Changing a nanobody against excinuclease ABC subunit C

The nanobody in this study covered a largely helical patch of excinuclease ABC subunit C, a bacterial DNA repair protein, here from the Bacteroidota/Chlorobiota group and possibly a single domain. The patch combined aromatic and aliphatic side chains with a short loop and charges of both signs. All structures and binding outcomes here came from a predictive model, not from experiments.

Target sequence: MAHSVYILQSEENGRYCVGRSQNPERRVEHHNSTSTGFTARCRPWRLVFQQEFSTKDEAIQAEKLLKGWKSRKMTRYVVEGTIDLEERIGDT

Starting nanobody: EVQLVESGGGLVQPGGSLRLSCAASGSTISTGYVAWYRQAPGKGRELVAGISKSGRINYADSVKGRFTISRDNAKNTLYLQMNSLRPEDTAVYYCAFIIVDIRRDTATDYWGQGTLVTVSS

Co-folded model of the target and the binder:
């Protein structure tokens, strides 16, 4: 089974949420129905990006890279397809 | 200083073709990500096509099969060949050059002034 990295965007305020899942679409539903705190204040969430990786380790690396960025601009470029996330993890 | 200068826009009939050019100076475009974006009146800027550092090409679904992005590294120039143009392709087209700072994991982006493409009968 492949692992995907996904990015959600809040319809309330435009903020991004990054995660890993084997089923990003189901994960979005869970975020929108069961979350608390900050995540609940940003509902509804919309799935705006997903990328499947060949191995779990690659998906973990990609998630870690995205979560480590402090730039919404870089995240937006990944969402838009301008920056290739798989290419970026290959540079490390 | 990095400069991007777009050219090739204009008025064309539906079904027509245009070729956009983006001449870059102050940096070598093969060291980063290059892309064409467009912005129609009253809409946000959207990706049209891009070339990654490794040369991987990506197209927006709305232009696949009609547009071709390419670059000429010797001339430091990015191109967009637009065929089978439709009225919905009417927009200001922007060239973008994006450099990722590996040490800081941040992006520095450069944009041209834009070139207007109008598709109208």
């Amino acid at each position: 089974m492949a692992h995907s990295v996904y990015i959600l965007q809040s319809e309330e305020n435009g903020r991004y949420c990054v995660g890993r899942s084997q089923n990003p679409e189901r994960r979005v539903e869970h975020h929108n129905s069961t979350s608390t705190g900050f995540t609940a204040r940003c509902r509804p969430w919309r799935l705006v990006f997903q990328q499947e990786f060949s191995t779990k380790d690659e998906a973990i690396q990609a998630e870690k890279l995205l979560k480590g960025w402090k730039s919404r601009k870089m995240t937006r470029y990944v969402v838009e397809g301008t920056i290739d996330l798989e290419e970026r993890i290959g540079d490390t | 200083e990095v400069q991007l200068v777009e050219s090739g826009g204009g008025l064309v009939q539906p079904g027509g073709s245009l070729r956009l050019s983006c001449a870059a100076s102050g940096s070598t475009i093969s060291t980063g990500y290059v892309a064409w974006y467009r912005q129609a009146p009253g809409k946000g800027r959207e990706l049209v096509a891009g070339i990654s550092k490794s040369g991987r090409i990506n197209y927006a679904d709305s232009v696949k099969g009609r547009f071709t992005i390419s670059r000429d590294n010797a001339k430091n120039t990015l191109y967009l060949q637009m065929n089978s143009l439709r009225p919905e392709d009417t927009a200001v087209y922007y060239c973008a050059f994006i450099i990722v700072d590996i040490r800081r994991d941040t992006a520095t982006d450069y944009w041209g002034q834009g070139t207007l493409v109008t598709v109208s009968s």

Residues are numbered sequentially along each chain, without an antibody numbering scheme. The nanobody's CDR3 lay across target W69, K73, M74, Y77 and R88, while CDR2 faced D84, E87 and D91. Each candidate was compared with its parent sequence, the best design up to that point.

The first candidate combined I98→V, I102→V and D109→N in CDR3. I98 had rested on target Y77 and T82, I102 had grazed R88, and D109 had formed a salt bridge with K73 and a hydrogen bond with Y77. The result was a large predicted loss, with no reliable pose. Neutralizing D109 may have contributed, but the changes could not be separated.

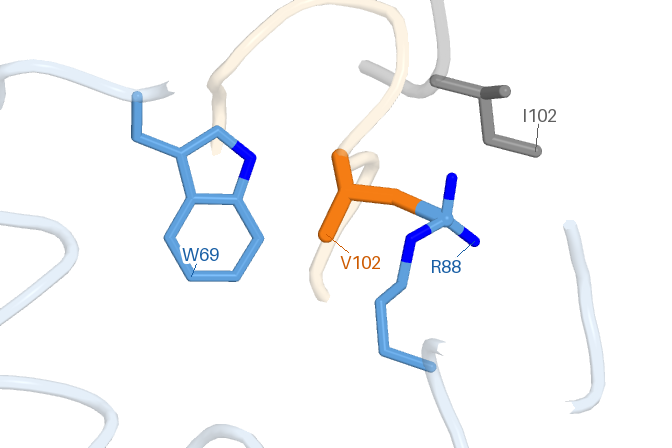
I102→V near target W69 and R88, with the old side chain gray, the new one orange and target residues blue. In every panel, a dashed line is a polar contact in that particular model; only those that persist from model to model count as bonds in the text.

Next, I102→D alone replaced the isoleucine at the edge of target R88. This candidate was predicted to bind better and became the parent sequence. D102 formed a salt bridge with R88, and nanobody Y33 switched its hydrogen bond from E87 to R88. A carboxylate probably suited the neighboring arginine better than a hydrocarbon had.

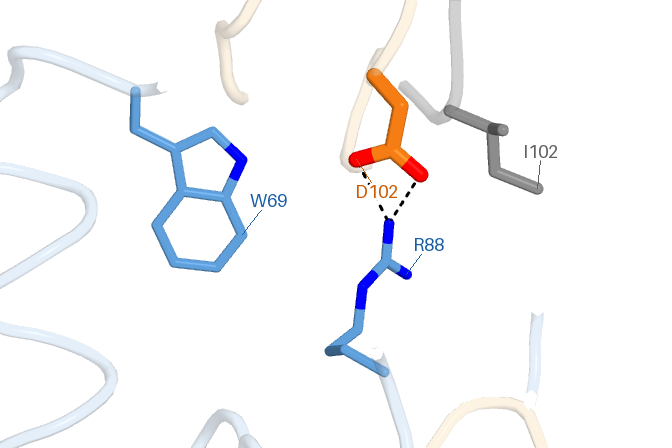
I102→D beside target W69 and R88.

S52→R in CDR2 came with D102→K and T106→Q in CDR3. S52 had hydrogen-bonded to target E87, D102 had paired with R88, and T106 had skimmed M74. Predicted binding was about the same, so the parent stayed. R52 gained a salt bridge with D84 and a hydrogen bond to the G81 backbone, perhaps offsetting the bonds to R88 lost by positions 102 and 33.

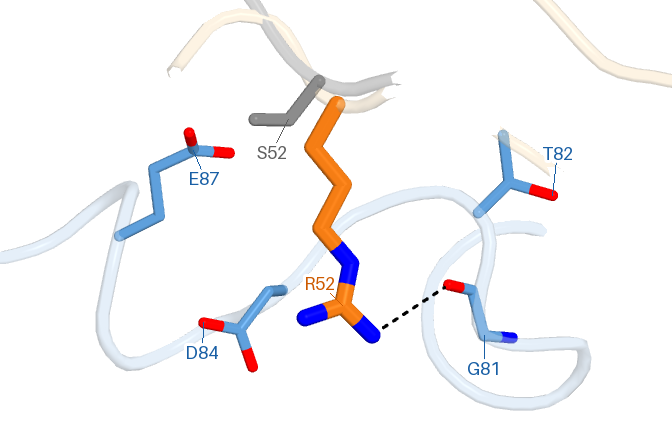
S52→R among target G81, T82, D84 and E87.

D102→N and D105→T removed two CDR3 acids, which had met target R88 and W69 respectively. The model saw little difference, and neither was kept. N102 hydrogen-bonded to R88 and T105 lay against G68 and W69, suggesting that neutral polar groups could serve here.

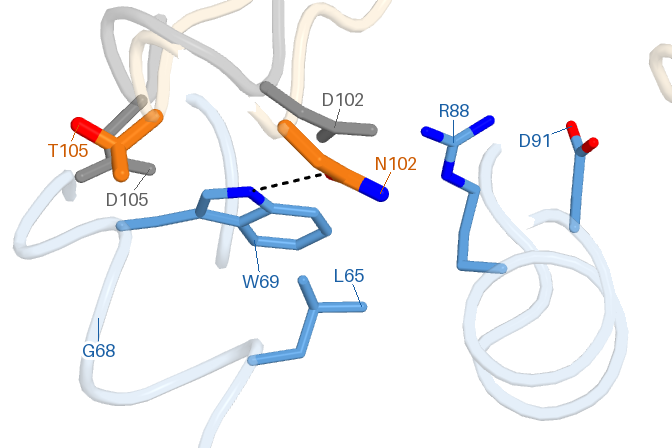
D102→N and D105→T near target G68, W69 and R88.

A35→G removed a CDR1 methyl group that only brushed target T82. The candidate was far less likely to bind, by the model, and had no dependable pose. So faint a contact does not explain this; glycine may have loosened the nanobody's own structure.

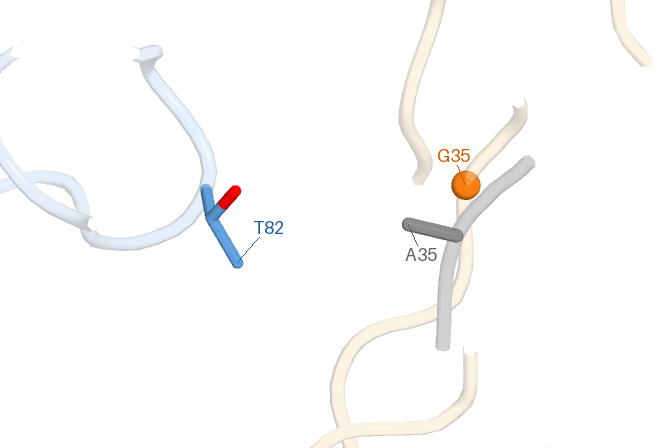
A35→G near target T82.

Another candidate joined S54→G, V100→L and D109→S. S54 in CDR2 had hydrogen-bonded to target E87, V100 had sat against M74 and R88, and D109 had held K73 and Y77. A large predicted loss followed, without a credible pose. Missing polar bonds or crowding by leucine could each have been responsible.

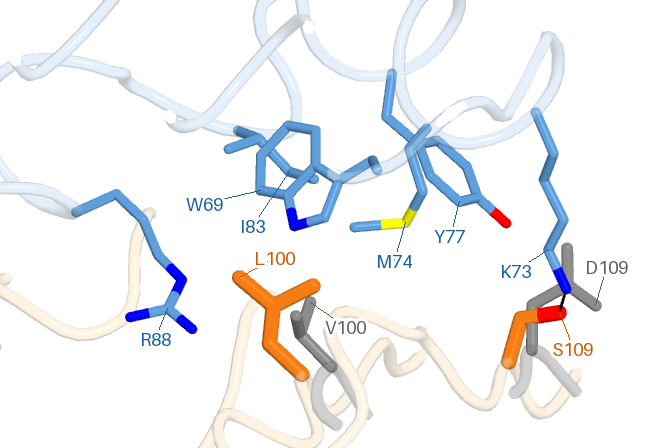
V100→L and D109→S with target W69, K73, M74, Y77 and R88.

T31→E in CDR1 accompanied D105→E and A107→V in CDR3. T31 had no lasting contact, D105 lay on target W69, and A107 touched M74 while its backbone bonded to K73. The combination gave a predicted gain and became the parent sequence. E31 stayed clear and E105 remained on W69, while V107 nestled against K73, M74 and Y77. Framework Y37 and W111 also reached Y77. Fuller hydrophobic packing was a plausible cause, though no change was tested alone.

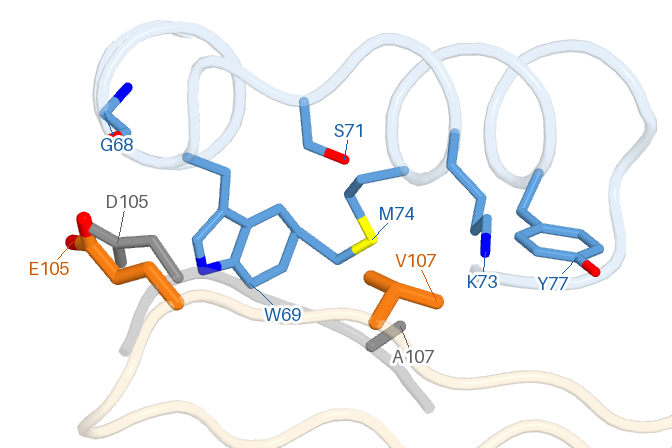
A107→V and D105→E near target W69, K73, M74 and Y77.

Y33→F took the hydroxyl from a CDR1 tyrosine that lay on target I83 and hydrogen-bonded to R88. It was predicted to bind far worse, and no trustworthy pose emerged. Since the ring remained, the hydroxyl's bond probably mattered.

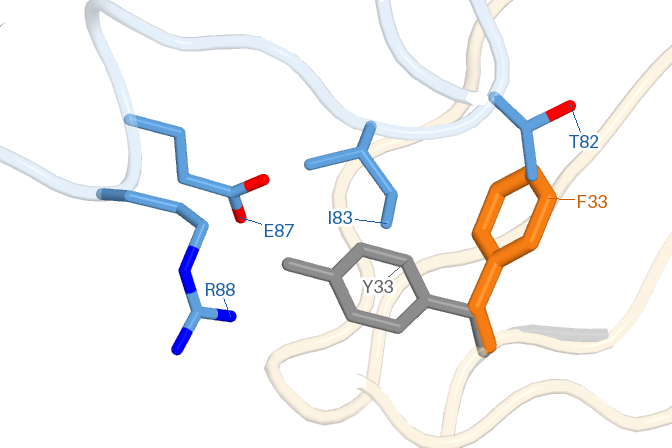
Y33→F laid onto the parent's pose, near target I83, E87 and R88.

S54→Y and D109→Y replaced the serine bonded to target E87 and the aspartate bonded to K73 and Y77. This pair was much less likely to bind, by the model, which could not place it reliably. Tyrosine could not preserve the salt bridge to K73, although either change might have been at fault.

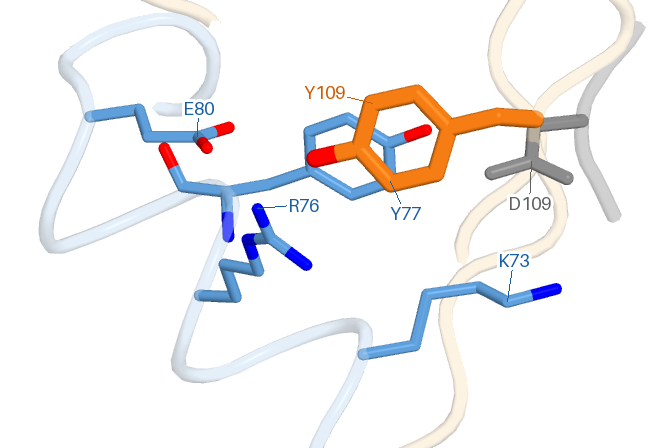
D109→Y laid onto the parent's pose, near target K73, R76, Y77 and E80.

T108→K altered a CDR3 residue with no persistent target contact. Predicted binding hardly moved, and the parent was retained. The lysine likewise found no partner, which probably explains its indifference.

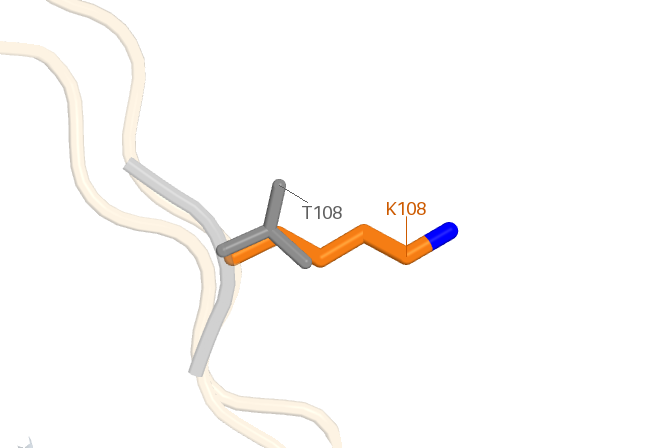
T108→K, with no target residue close enough to show.

R103→E reversed the charge of another CDR3 residue that stood clear of the target. The prediction was essentially unchanged, and the change was dropped. Nanobody W111 picked up a hydrogen bond to target Y77, but E103 itself stayed unengaged.

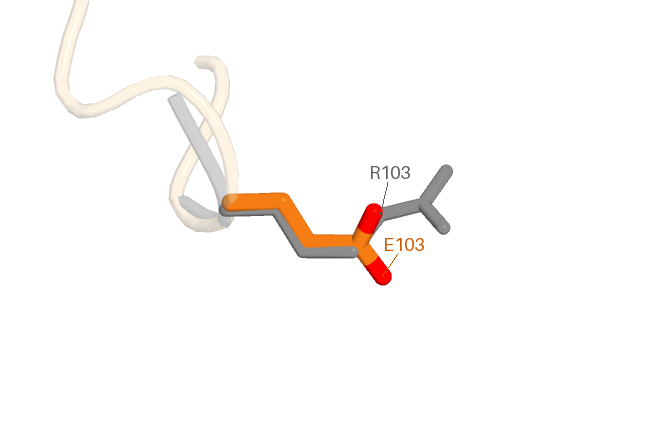
R103→E, with no target residue near enough to draw.

A35→Y, S54→G and R56→L were then combined. A35 had bordered target T82, while S54 and R56 in CDR2 had both contacted E87. There was a large predicted loss and no convincing pose. A bulky ring at position 35 or weakened polar contact with E87 could account for it.

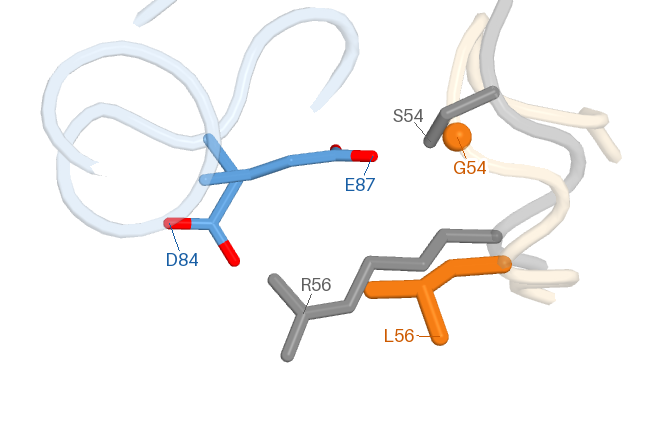
R56→L and S54→G near target D84 and E87.

D109→K, by itself, reversed the charge that paired with target K73 and bonded to Y77. The candidate was predicted to bind far worse and lacked a reliable pose. Lysine facing lysine would be expected to repel. Together with the earlier combinations that replaced D109, this suggested that the acid was an anchor.

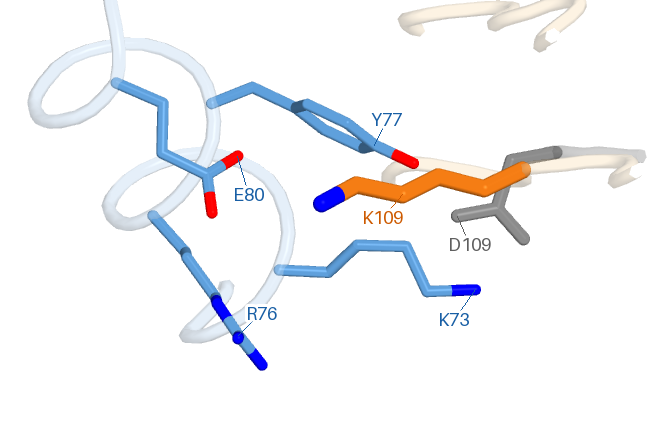
D109→K laid onto the parent's pose, near target K73, R76, Y77 and E80.

V107→I enlarged the side chain lying on target K73, M74 and Y77. Predicted binding held level, so valine stayed. Isoleucine also touched W69, while nanobody Y37 lost contact with Y77. The site apparently accepted extra bulk without rewarding it.

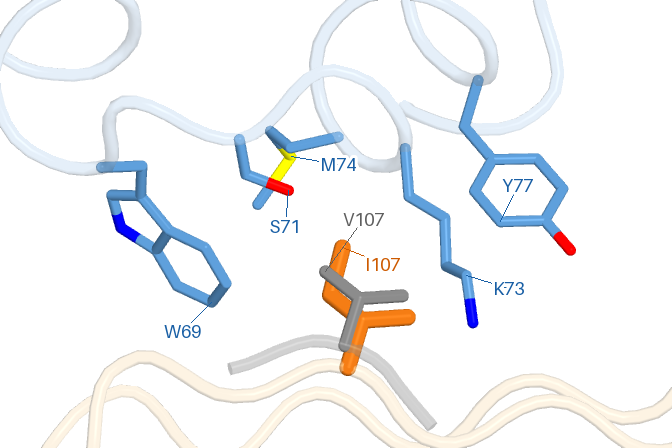
V107→I against target W69, K73, M74 and Y77.

S54→Y was paired with E105→S. S54 had hydrogen-bonded to target E87, and E105 had rested on W69. This candidate was more likely to bind, by the model, and became the parent sequence. Y54 spread across E87 and D91 and hydrogen-bonded to D91, while S105 stayed on W69. The ring's broader contact may have helped, as may shedding an acid, even though nanobody D102 now sat near the like-charged D91. The result also pointed to D109→Y as the likelier problem in the earlier tyrosine pair.

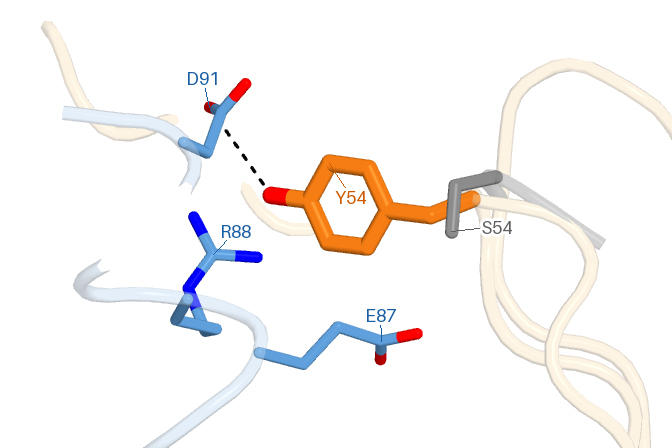
S54→Y beside target E87, R88 and D91.

Y54→F removed the hydroxyl that bonded to target D91. The predicted outcome was similar, and tyrosine was kept. F54 still covered E87 and D91, so the hydroxyl seemed dispensable here, unlike that of Y33.

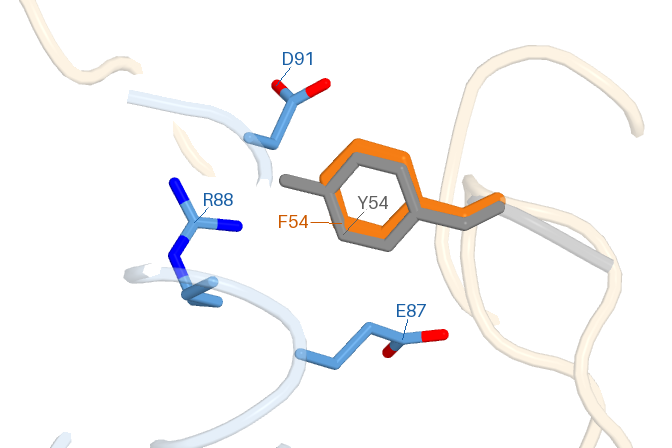
Y54→F beside target E87, R88 and D91.

D102→M and V107→N changed the acid paired with target R88 and the valine now set among W69, K73, M74 and Y77. The pair brought a predicted loss and was set aside. M102 met L65 instead, and N107 retained only M74. Because position 102 had tolerated other replacements, reduced packing at 107 seemed the likelier cause, though it was not isolated.

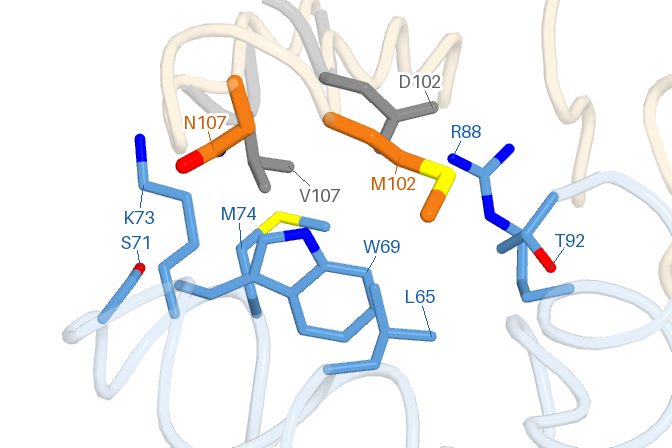
V107→N and D102→M with target L65, W69, K73, M74 and R88.

The best design carried T31→E, S54→Y, I102→D, D105→S and A107→V. It was predicted to bind far better than the starting nanobody, with moderate confidence in the modelled interface.

Final nanobody: EVQLVESGGGLVQPGGSLRLSCAASGSTISEGYVAWYRQAPGKGRELVAGISKYGRINYADSVKGRFTISRDNAKNTLYLQMNSLRPEDTAVYYCAFIIVDDRRSTVTDYWGQGTLVTVSS

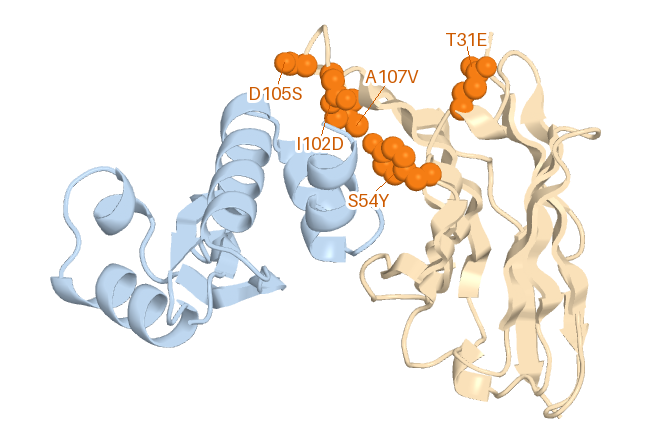
The final complex, with the target pale blue, the nanobody pale orange and side chains differing from the start as orange spheres.

For this target, the predictions favored a binder with aspartate at 109 facing K73 and Y77, tyrosine at 33 reaching R88, and valine or isoleucine at 107 on the helical patch around M74. They also favored an acid over isoleucine at 102, with asparagine tolerated, and accepted either aromatic ring tried at 54 over E87 and D91. Nanobody Y37, I98 and V100 supplied supporting contacts, while positions 103, 105 and 108 appeared permissive. The model argued against a positive charge at 109, removing the Y33 hydroxyl, replacing A35 with glycine and, less certainly, a polar side chain at 107.